# A nanobody against a helix-turn-helix domain protein

Our target was a helix-turn-helix domain protein from Alphaproteobacteria.

Target sequence: MLAKMGQAQSSETTELRQAAGAWMREAREARGISQRELAKLLQLDYYTFISQLENGRGRIPPNRYRDWAEALGMDHKIFAKQLLMYYDPVTYEILFADDVTAAGHQEG

Starting nanobody, numbered sequentially along the chain: QLQLVESGGGLVQAGGSMRLSCAASGTIKNDLMGWHRQAPGKQRELVAKIWFSRTRYDDSVKGRFTISRDNTKNTVYLQMNSLKVEDTAVYYCAALRGPGFADVYWGQGTQVTVSS

Backbone model:
């Protein structure tokens, strides 16, 4: 069980990191700022960290979530929820399973 | 504005098999994709969902139905085996995206009728 989950999670982790990267790129581009400008807002030494994140490599450290949300012009809770979905899908499902079910069956 | 179109429904004998397809007008690789069904006089219910490599099934179809996706074709499938009369319904494809999966898109549905 755990070995199979580990392998599936490794492949899934790559897909989720790529999805997170695409989402971050879209948010940055919606703000109309370059990777270098975002790096300056975040006080990063170099913009290549942002380039790597947008290409699905690495992750935003949790202690920087507020800084990134502000730099991208996003609500802190929305930003954190979206990253939890990409970075910890198991916890996300535990916390929000009813939201997914309700969205599929919600009557207006 | 994502569009979803279901196909593959029709009439099938109990015990038979059928494969539904859901073609999307754009990329769905990051979406939670689902199949739902609505039988006459009943509320729409989740049948199966897939998000990346995570799948879940309603207990009534577990072991008989398989959801899958082909991201290169922007298509989601529902393979339905060992069909029962109780599986008769309109089957809908759904795509959920955005924070908390709050952005929801539905297809128009495809009828599946299982005769005894």
């Amino acid at each position: 069980m755990l070995a199979k989950m580990g392998q599936a999670q490794s492949s899934e982790t790559t897909e989720l990191r790529q999805a997170a990267g695409a989402w971050m790129r879209e948010a940055r581009e919606a703000r109309g700022i370059s990777q270098r400008e975002l790096a300056k807002l975040l006080q990063l030494d170099y913009y290549t960290f942002i380039s790597q994140l947008e290409n699905g490599r690495g992750r935003i450290p949790p202690n920087r979530y507020r800084d990134w949300a502000e730099a991208l012009g996003m609500d802190h809770k929305i930003f954190a929820k979206q990253l939890l979905m990409y970075y910890d899908p198991v916890t996300y499902e535990i916390l929000f399973a009813d939201d997914v079910t309700a969205a599929g069956h919600q009557e207006g | 504005q994502l569009q979803l179109v279901e196909s593959g429904g029709g009439l099938v004998q109990a015990g038979g098999s059928m494969r539904l397809s859901c073609a999307a007008s754009g990329t769905i690789k990051n979406d939670l994709m689902g199949w739902h069904r609505q039988a006459p006089g009943k509320q729409r219910e989740l049948v199966a969902k897939i998000w990346f490599s995570r799948t879940r099934y309603d207990d009534s179809v577990k072991g008989r139905f398989t959801i899958s996706r082909d991201n290169t074709k922007n298509t989601v499938y529902l393979q339905m085996n060992s069909l029962k009369v109780e599986d008769t319904a309109v089957y809908y494809c759904a795509a959920l995206r955005g924070p908390g999966f709050a952005d929801v898109y539905w297809g128009q549905g495809t009828q599946v009728t299982v005769s005894s």

Nothing was measured at the bench; every structure and every effect on binding was a model's prediction.

## CDR2 and the target's helices

The first round made four mutations in the binder: W to F at position 51, R to Y at 54, L to I at 96 and F to Y at 101. Carrying these, the binder was predicted to bind better than the starting sequence, and it became our working design.

In CDR2, the smaller ring at 51 kept the target's L16 and M85 and traded P89 for Y86. Position 54 gave up salt bridges to the target's E12 and E93 and lay against P89 and V90. In CDR3, I96 stayed on the target's V100, while Y101 kept M85 but lost Y92. The binder also shifted, and its K49 paired with the target's E93. The nonpolar surfaces may have fitted better, but we could not credit any single mutation.

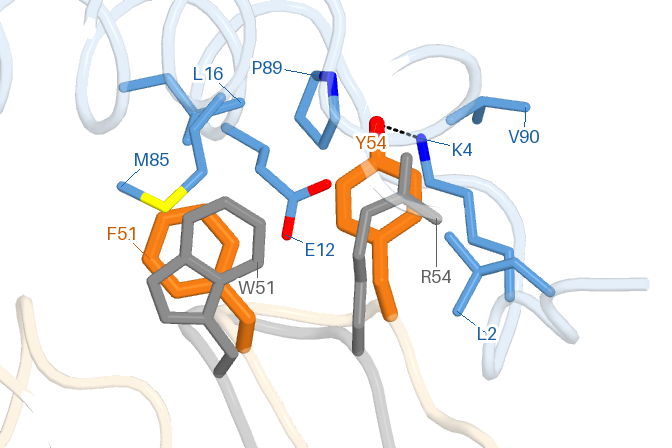
R to Y at position 54 and W to F at 51, with old side chains gray, new ones orange, and target residues including E12, L16, M85 and P89 blue. Throughout, dashed lines are the polar contacts of just the one model drawn; the text goes by what most predictions agree on, which may be fewer bonds.

Round two tried Y back to R at position 54, with T to I at 55. This variant bound worse than the working design, according to the prediction. Y54 had rested on the target's P89 and V90, while T55 had no lasting partner. The variant could not be placed reliably, so no new contacts explained the loss.

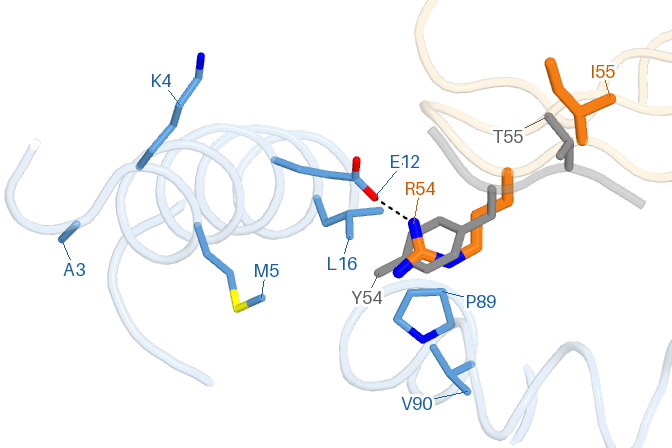
Y to R at position 54 and T to I at 55, near the target's E12, P89 and V90.

Round three set F to Y at position 51 against the working design: far weaker predicted binding. F51 had sat among the target's L16, M85 and Y86, and with tyrosine no dependable pose emerged. The only addition was a hydroxyl, so a reasonable inference was that this greasy patch offered it no room or no hydrogen-bond partner.

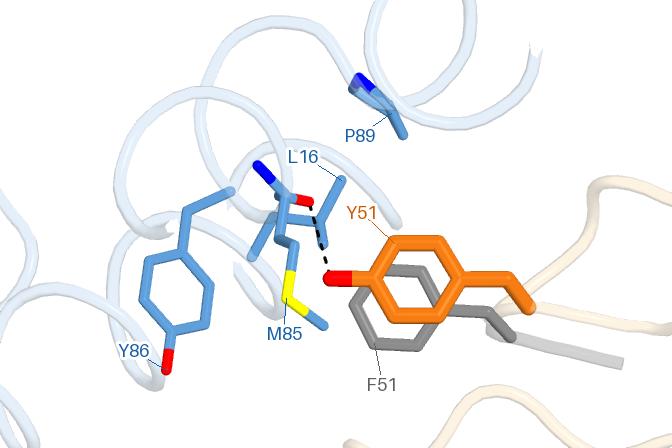
F to Y at position 51, beside the target's L16, M85, Y86 and P89.

In round four, with the working design as the baseline, F to I at position 51 and R to N at 56 sharply lowered predicted affinity. The binder's placement became uncertain. Isoleucine removed the flat ring from the target's L16, M85 and Y86. Asparagine lacked the reach and charge of R56, which had touched the target's A97 and formed a salt bridge with E93. Either loss could have been responsible.

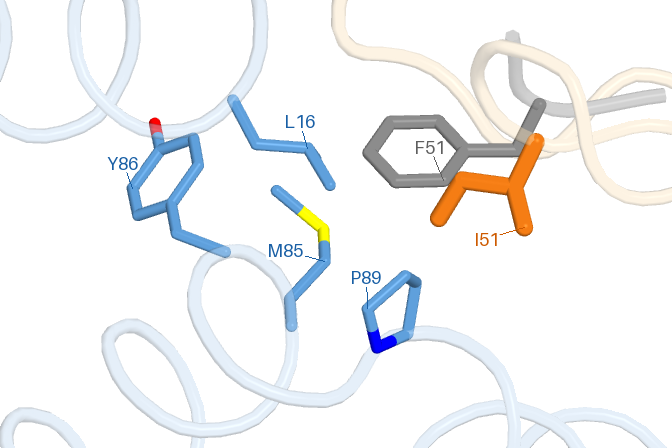
F to I at position 51, with the target's L16, M85, Y86 and P89.

With S to D at position 53, in round five, computed binding came out far weaker than for the working design. S53 had hydrogen-bonded to the target's E12 through both backbone and side chain. There was no trustworthy pose to inspect, but putting one negative charge beside another plausibly turned attraction into repulsion.

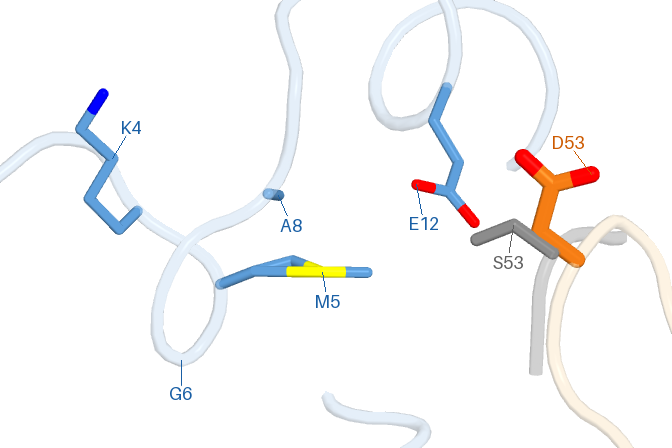
S to D at position 53, near the target's K4, A8 and E12.

Round six combined F to I at position 52, S to F at 53, G to Y at 100 and A to S at 102. Where these were made, predicted affinity fell steeply, and no clear binding mode remained. F52 had covered the target's E12, E15, L16 and A19, S53 had bonded to E12, and the G100 backbone had bonded to Q82. The binder's A102 had no regular partner. Losing a ring and crowding small positions were both possible causes.

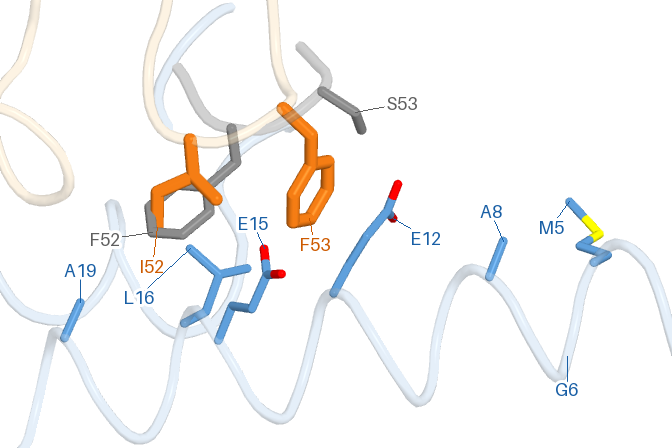
F to I at position 52 and S to F at 53, along the target's E12, E15, L16 and A19.

## CDR3, the target's M85 and its tail

Round seven made V to I at position 104. Carrying it, the binder was essentially unchanged in predicted binding. Valine had only grazed G104 in the target's tail, and the larger isoleucine settled against it. That extra contact brought no evident benefit, so the working design kept valine.

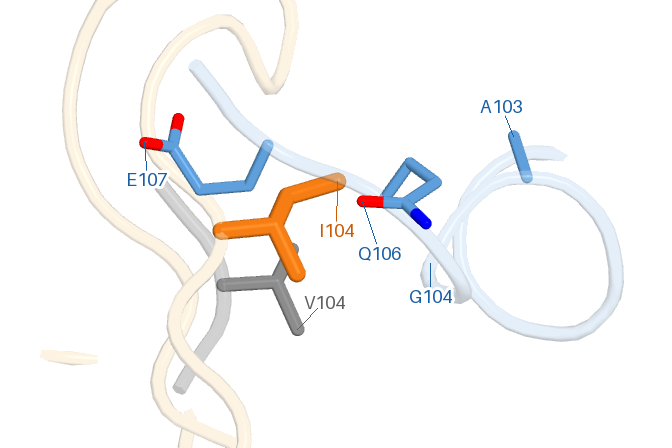
V to I at binder position 104, beside the target's A103, G104 and Q106.

In round eight, the variant with Y to N at position 101 was predicted to bind better, and it became the working design. Tyrosine had simply leaned on the target's M85. Asparagine kept that contact and added a hydrogen bond to the target's Y92. Its short amide may have found a polar partner that the longer tyrosine was poorly placed to use.

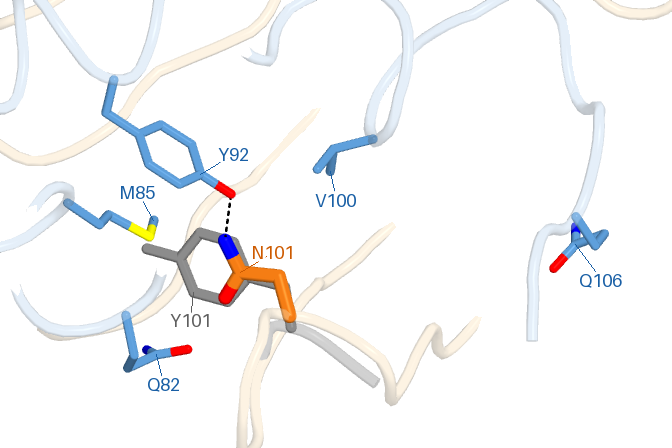
Y to N at position 101, among the target's Q82, M85 and Y92.

Round nine put N to W at position 101 and V to E at 104 against that design: stronger predicted binding, and both were carried forward. Tryptophan gave up the bond to the target's Y92 but spread across Q82, M85 and Y86. The binder's E104 only brushed the target's A102.

The pose moved too. The binder's R56 gained packing and a hydrogen bond at the target's A97, and I96 reached the target's A102. Meanwhile the binder's K49, F51 and Y54 let go of E93, P89 and V90, respectively. The broad indole ring was a tempting explanation, though this round did not separate it from the glutamate.

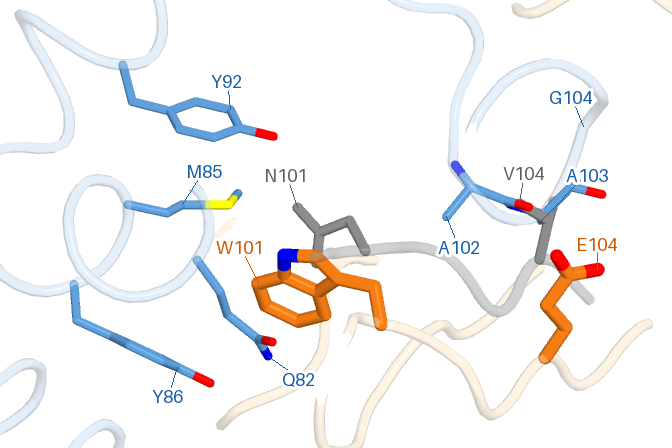
N to W at position 101 and V to E at 104, with the target's Q82, M85, Y86, Y92 and A102.

In round ten, N to V at position 30 and E to N at 104 lowered modelled affinity from this new baseline. N30, in CDR1, had touched the target's A19, whereas valine found no steady partner. N104 merely skimmed the target's A103 and Q106. The binder shifted and regained those earlier contacts with E93, P89 and V90, but its F52 left the target's A19, its I96 left A102, and its G98 lost a backbone bond to Q82. The restored contacts apparently did not cover the losses.

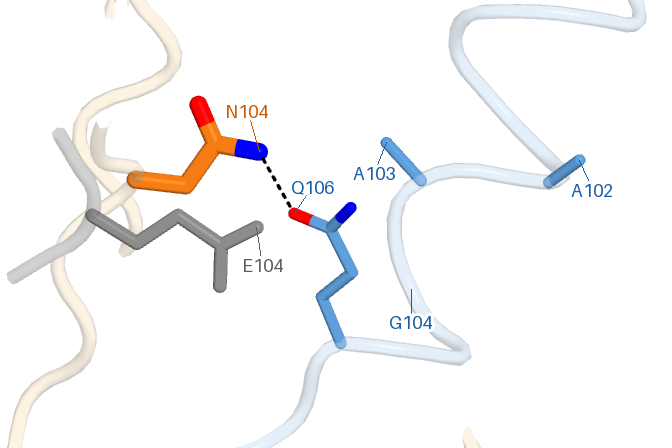
E to N at binder position 104, near the target's A102, A103, G104 and Q106.

With W to M at position 101, in round eleven, predicted binding came out far weaker than for the working design. Methionine still touched the target's Q82 and M85, and even added a backbone hydrogen bond to Q82. But it missed Y86, and the binder's P99 came away from the target's W23. This single mutation suggested that the indole's coverage mattered. Size alone could not be the rule, since asparagine had beaten tyrosine here.

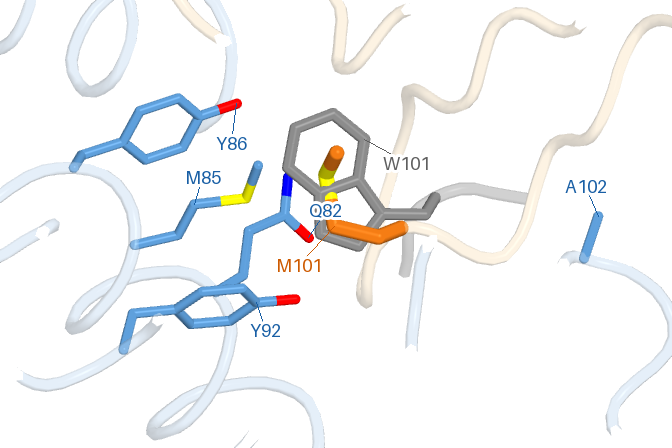
W to M at position 101, with the target's Q82, M85, Y86 and Y92.

## CDR2 and CDR3 across the interface

Round twelve made Y to I at position 54, T to I at 55, I to T at 96 and G to P at 98. Carrying these, the binder was severely impaired in predicted binding and had no convincing pose. In the working design, Y54 had hydrogen-bonded to the target's E12 and rested on P89, I96 had lain against the target's A102 and A103, and G98 had bonded to Q82. Position 55 had made no stable contact. Proline restricts the backbone and lacks an amide hydrogen, making it one suspect alongside the lost hydroxyl at 54 and the more polar residue at 96.

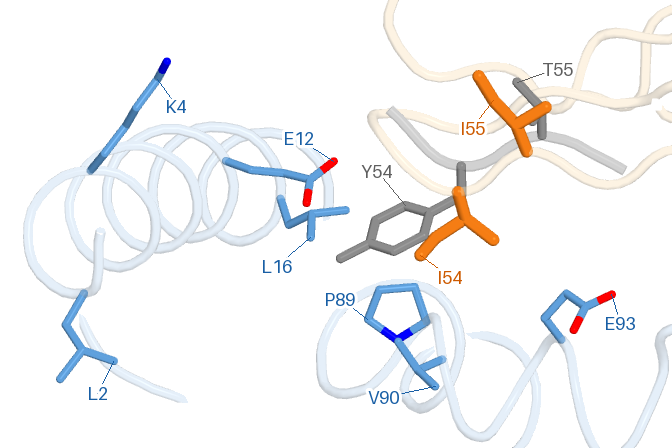
Y to I at position 54 and T to I at 55, near the target's E12, P89 and E93.

Round thirteen brought S to G at position 53, Y to I at 54, W to S at 101 and E to A at 104. This variant was expected to bind far worse than the working design. It removed the hydroxyls that had engaged the target's E12, along with the ring covering Q82, M85 and Y86. Its placement was unresolved, but both loops had plausibly lost their grip.

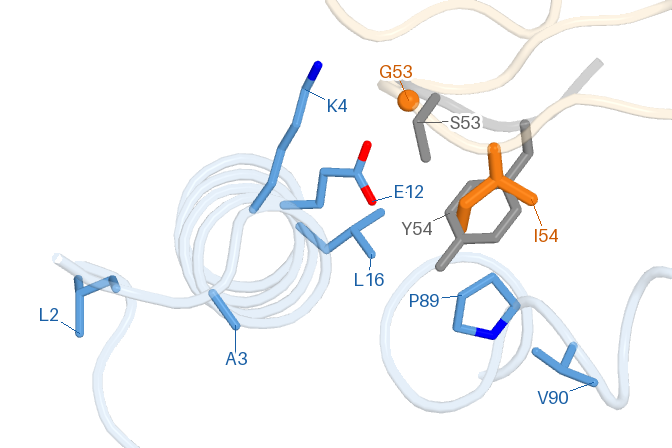
Y to I at position 54 and S to G at 53, with the target's E12, L16 and P89.

Round fourteen compared Y to M at position 54, T to V at 55, P to Q at 99 and W to L at 101 with the working design: far weaker computed binding. P99 had nestled among the target's W23, E26, A27 and M74. A flexible, polar glutamine probably suited that site poorly, but the aromatic rings at 54 and 101 went too, and no reliable structure helped apportion the loss.

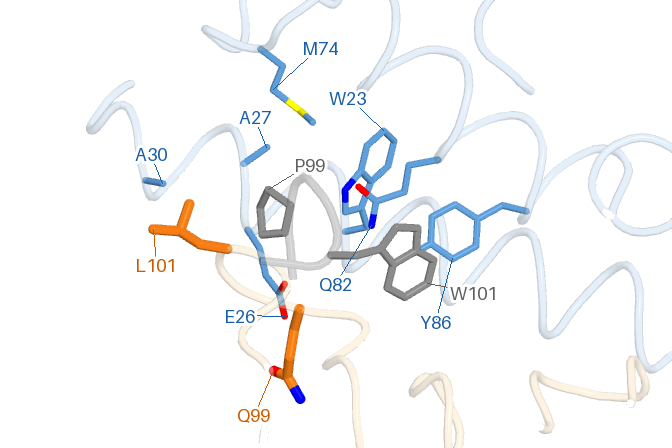
P to Q at position 99 and W to L at 101, overlaid on the working design's pose, with the target's W23, M74, Q82 and Y86.

Round fifteen made F to W at position 51, Y to R at 54, T to I at 55 and W to G at 101. Against the working design, these greatly lowered predicted affinity. W51 kept the target's L16, M85 and Y86, and R54 kept P89 while forming a salt bridge with E12. Glycine at 101, however, held on to nothing. The binder moved, its L32 gaining the target's V100 as its R56 lost A97 and its I96 lost A102. The missing indole was a likely contributor, consistent with round eleven.

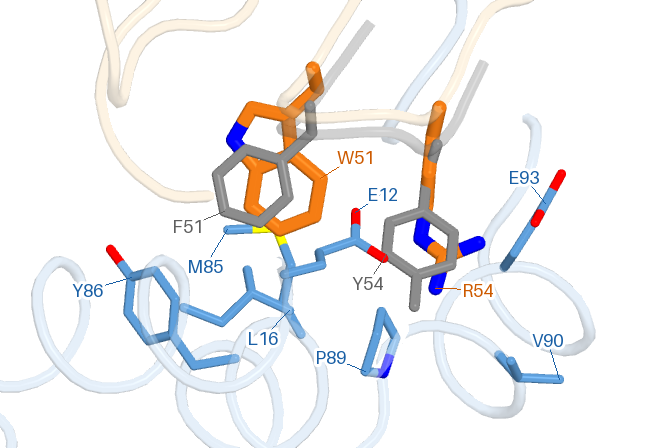
Y to R at position 54 and F to W at 51, among the target's E12, L16, M85, Y86 and P89.

## The surfaces around the target's Q82 and A19

With G to Q at position 100, in round sixteen, modelled binding came out far weaker than for the working design. Locally, glutamine kept the backbone bond to the target's Q82 and added packing on I78. But nearby, the binder's G98 lost its bond to Q82, and P99 lost the target's W23 and M74. Glycine may have permitted a loop shape that seated its neighbours.

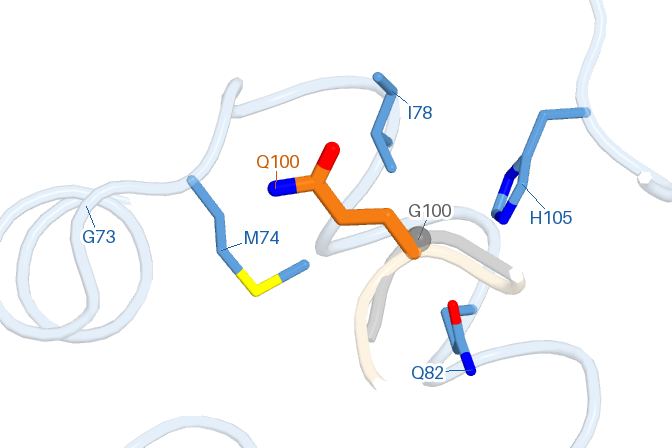
G to Q at position 100, near the target's M74, I78 and Q82.

Where F to M at position 52 was made, in round seventeen, predicted affinity dropped a long way. Methionine retained the target's E12, E15 and L16 but missed A19, and the binder's W101 lost the target's Y86. A rigid ring seemed to cover this helix, and perhaps steady the wider interface, better than a flexible chain.

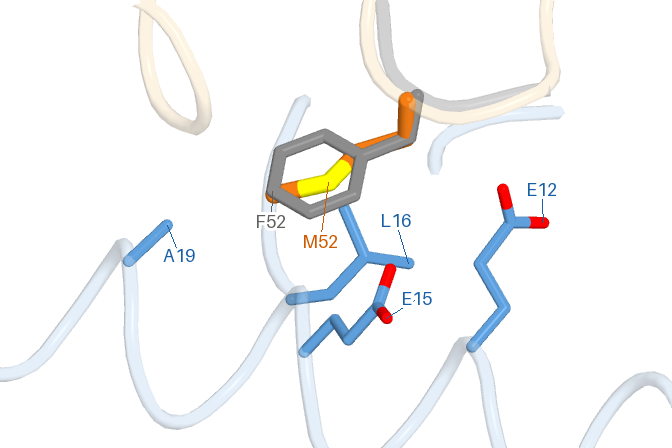
F to M at position 52, against the target's E12, E15, L16 and A19.

Round eighteen paired F to L at position 52 with I to Y at 96. Carrying both, the binder was predicted to bind far more weakly than the working design. Leucine left the target's E12 to A19 stretch for P89, and tyrosine met the target's V100 and T101 instead of A102 and A103. In the shifted pose, the binder's L32, K49 and F51 gained A97, D98 and P89, respectively, but its N30 lost A19 and its F51 lost L16 and Y86. Either mutation could have drawn the binder off that helix.

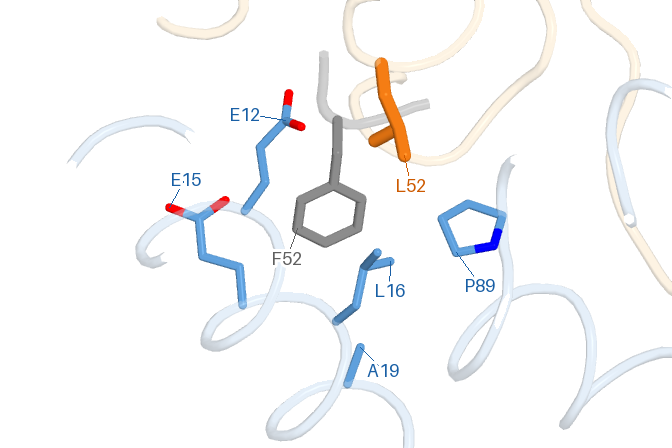
F to L at position 52, with the target's E12, E15, L16, A19 and P89.

## The interface as a whole

The best design was the one from round nine. Relative to the start, it carried W to F at position 51, R to Y at 54, L to I at 96, F to W at 101 and V to E at 104. It was predicted to bind far better than the starting nanobody, with moderate confidence in the modelled interface.

Final sequence: QLQLVESGGGLVQAGGSMRLSCAASGTIKNDLMGWHRQAPGKQRELVAKIFFSYTRYDDSVKGRFTISRDNTKNTVYLQMNSLKVEDTAVYYCAAIRGPGWADEYWGQGTQVTVSS

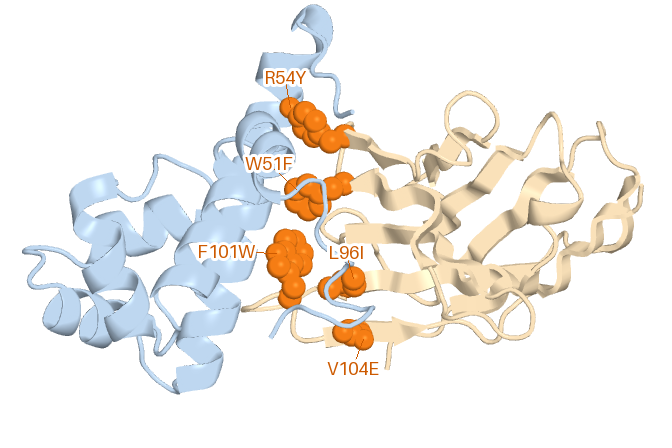
The whole final complex, with the target pale blue, the binder pale orange and side chains that differ from the start as orange spheres.

So what did this target want from a binder? The predictions favored aromatic rings on its helices: F51 on the target's L16, M85 and Y86, F52 along E12 to A19, and W101 across Q82, M85 and Y86. Single mutations supported each of these choices.

Around that core, they favored hydroxyls at binder positions 53 and 54 facing the target's E12, arginine at 56 facing E93, and a nonpolar side chain at 96 against the tail. In CDR3 they favored G98, P99 and G100, with the glycine backbones bonding to the target's Q82 and the proline resting by W23 and M74. The evidence for 54, 56, 96, 98 and 99 was less direct, coming only from combined mutations.

They disfavored tyrosine at 51, methionine at 52 or 101, a negative charge at 53 and added bulk at 100. And they gave little reason to chase a new contact if it unseated the rings or the CDR3 loop.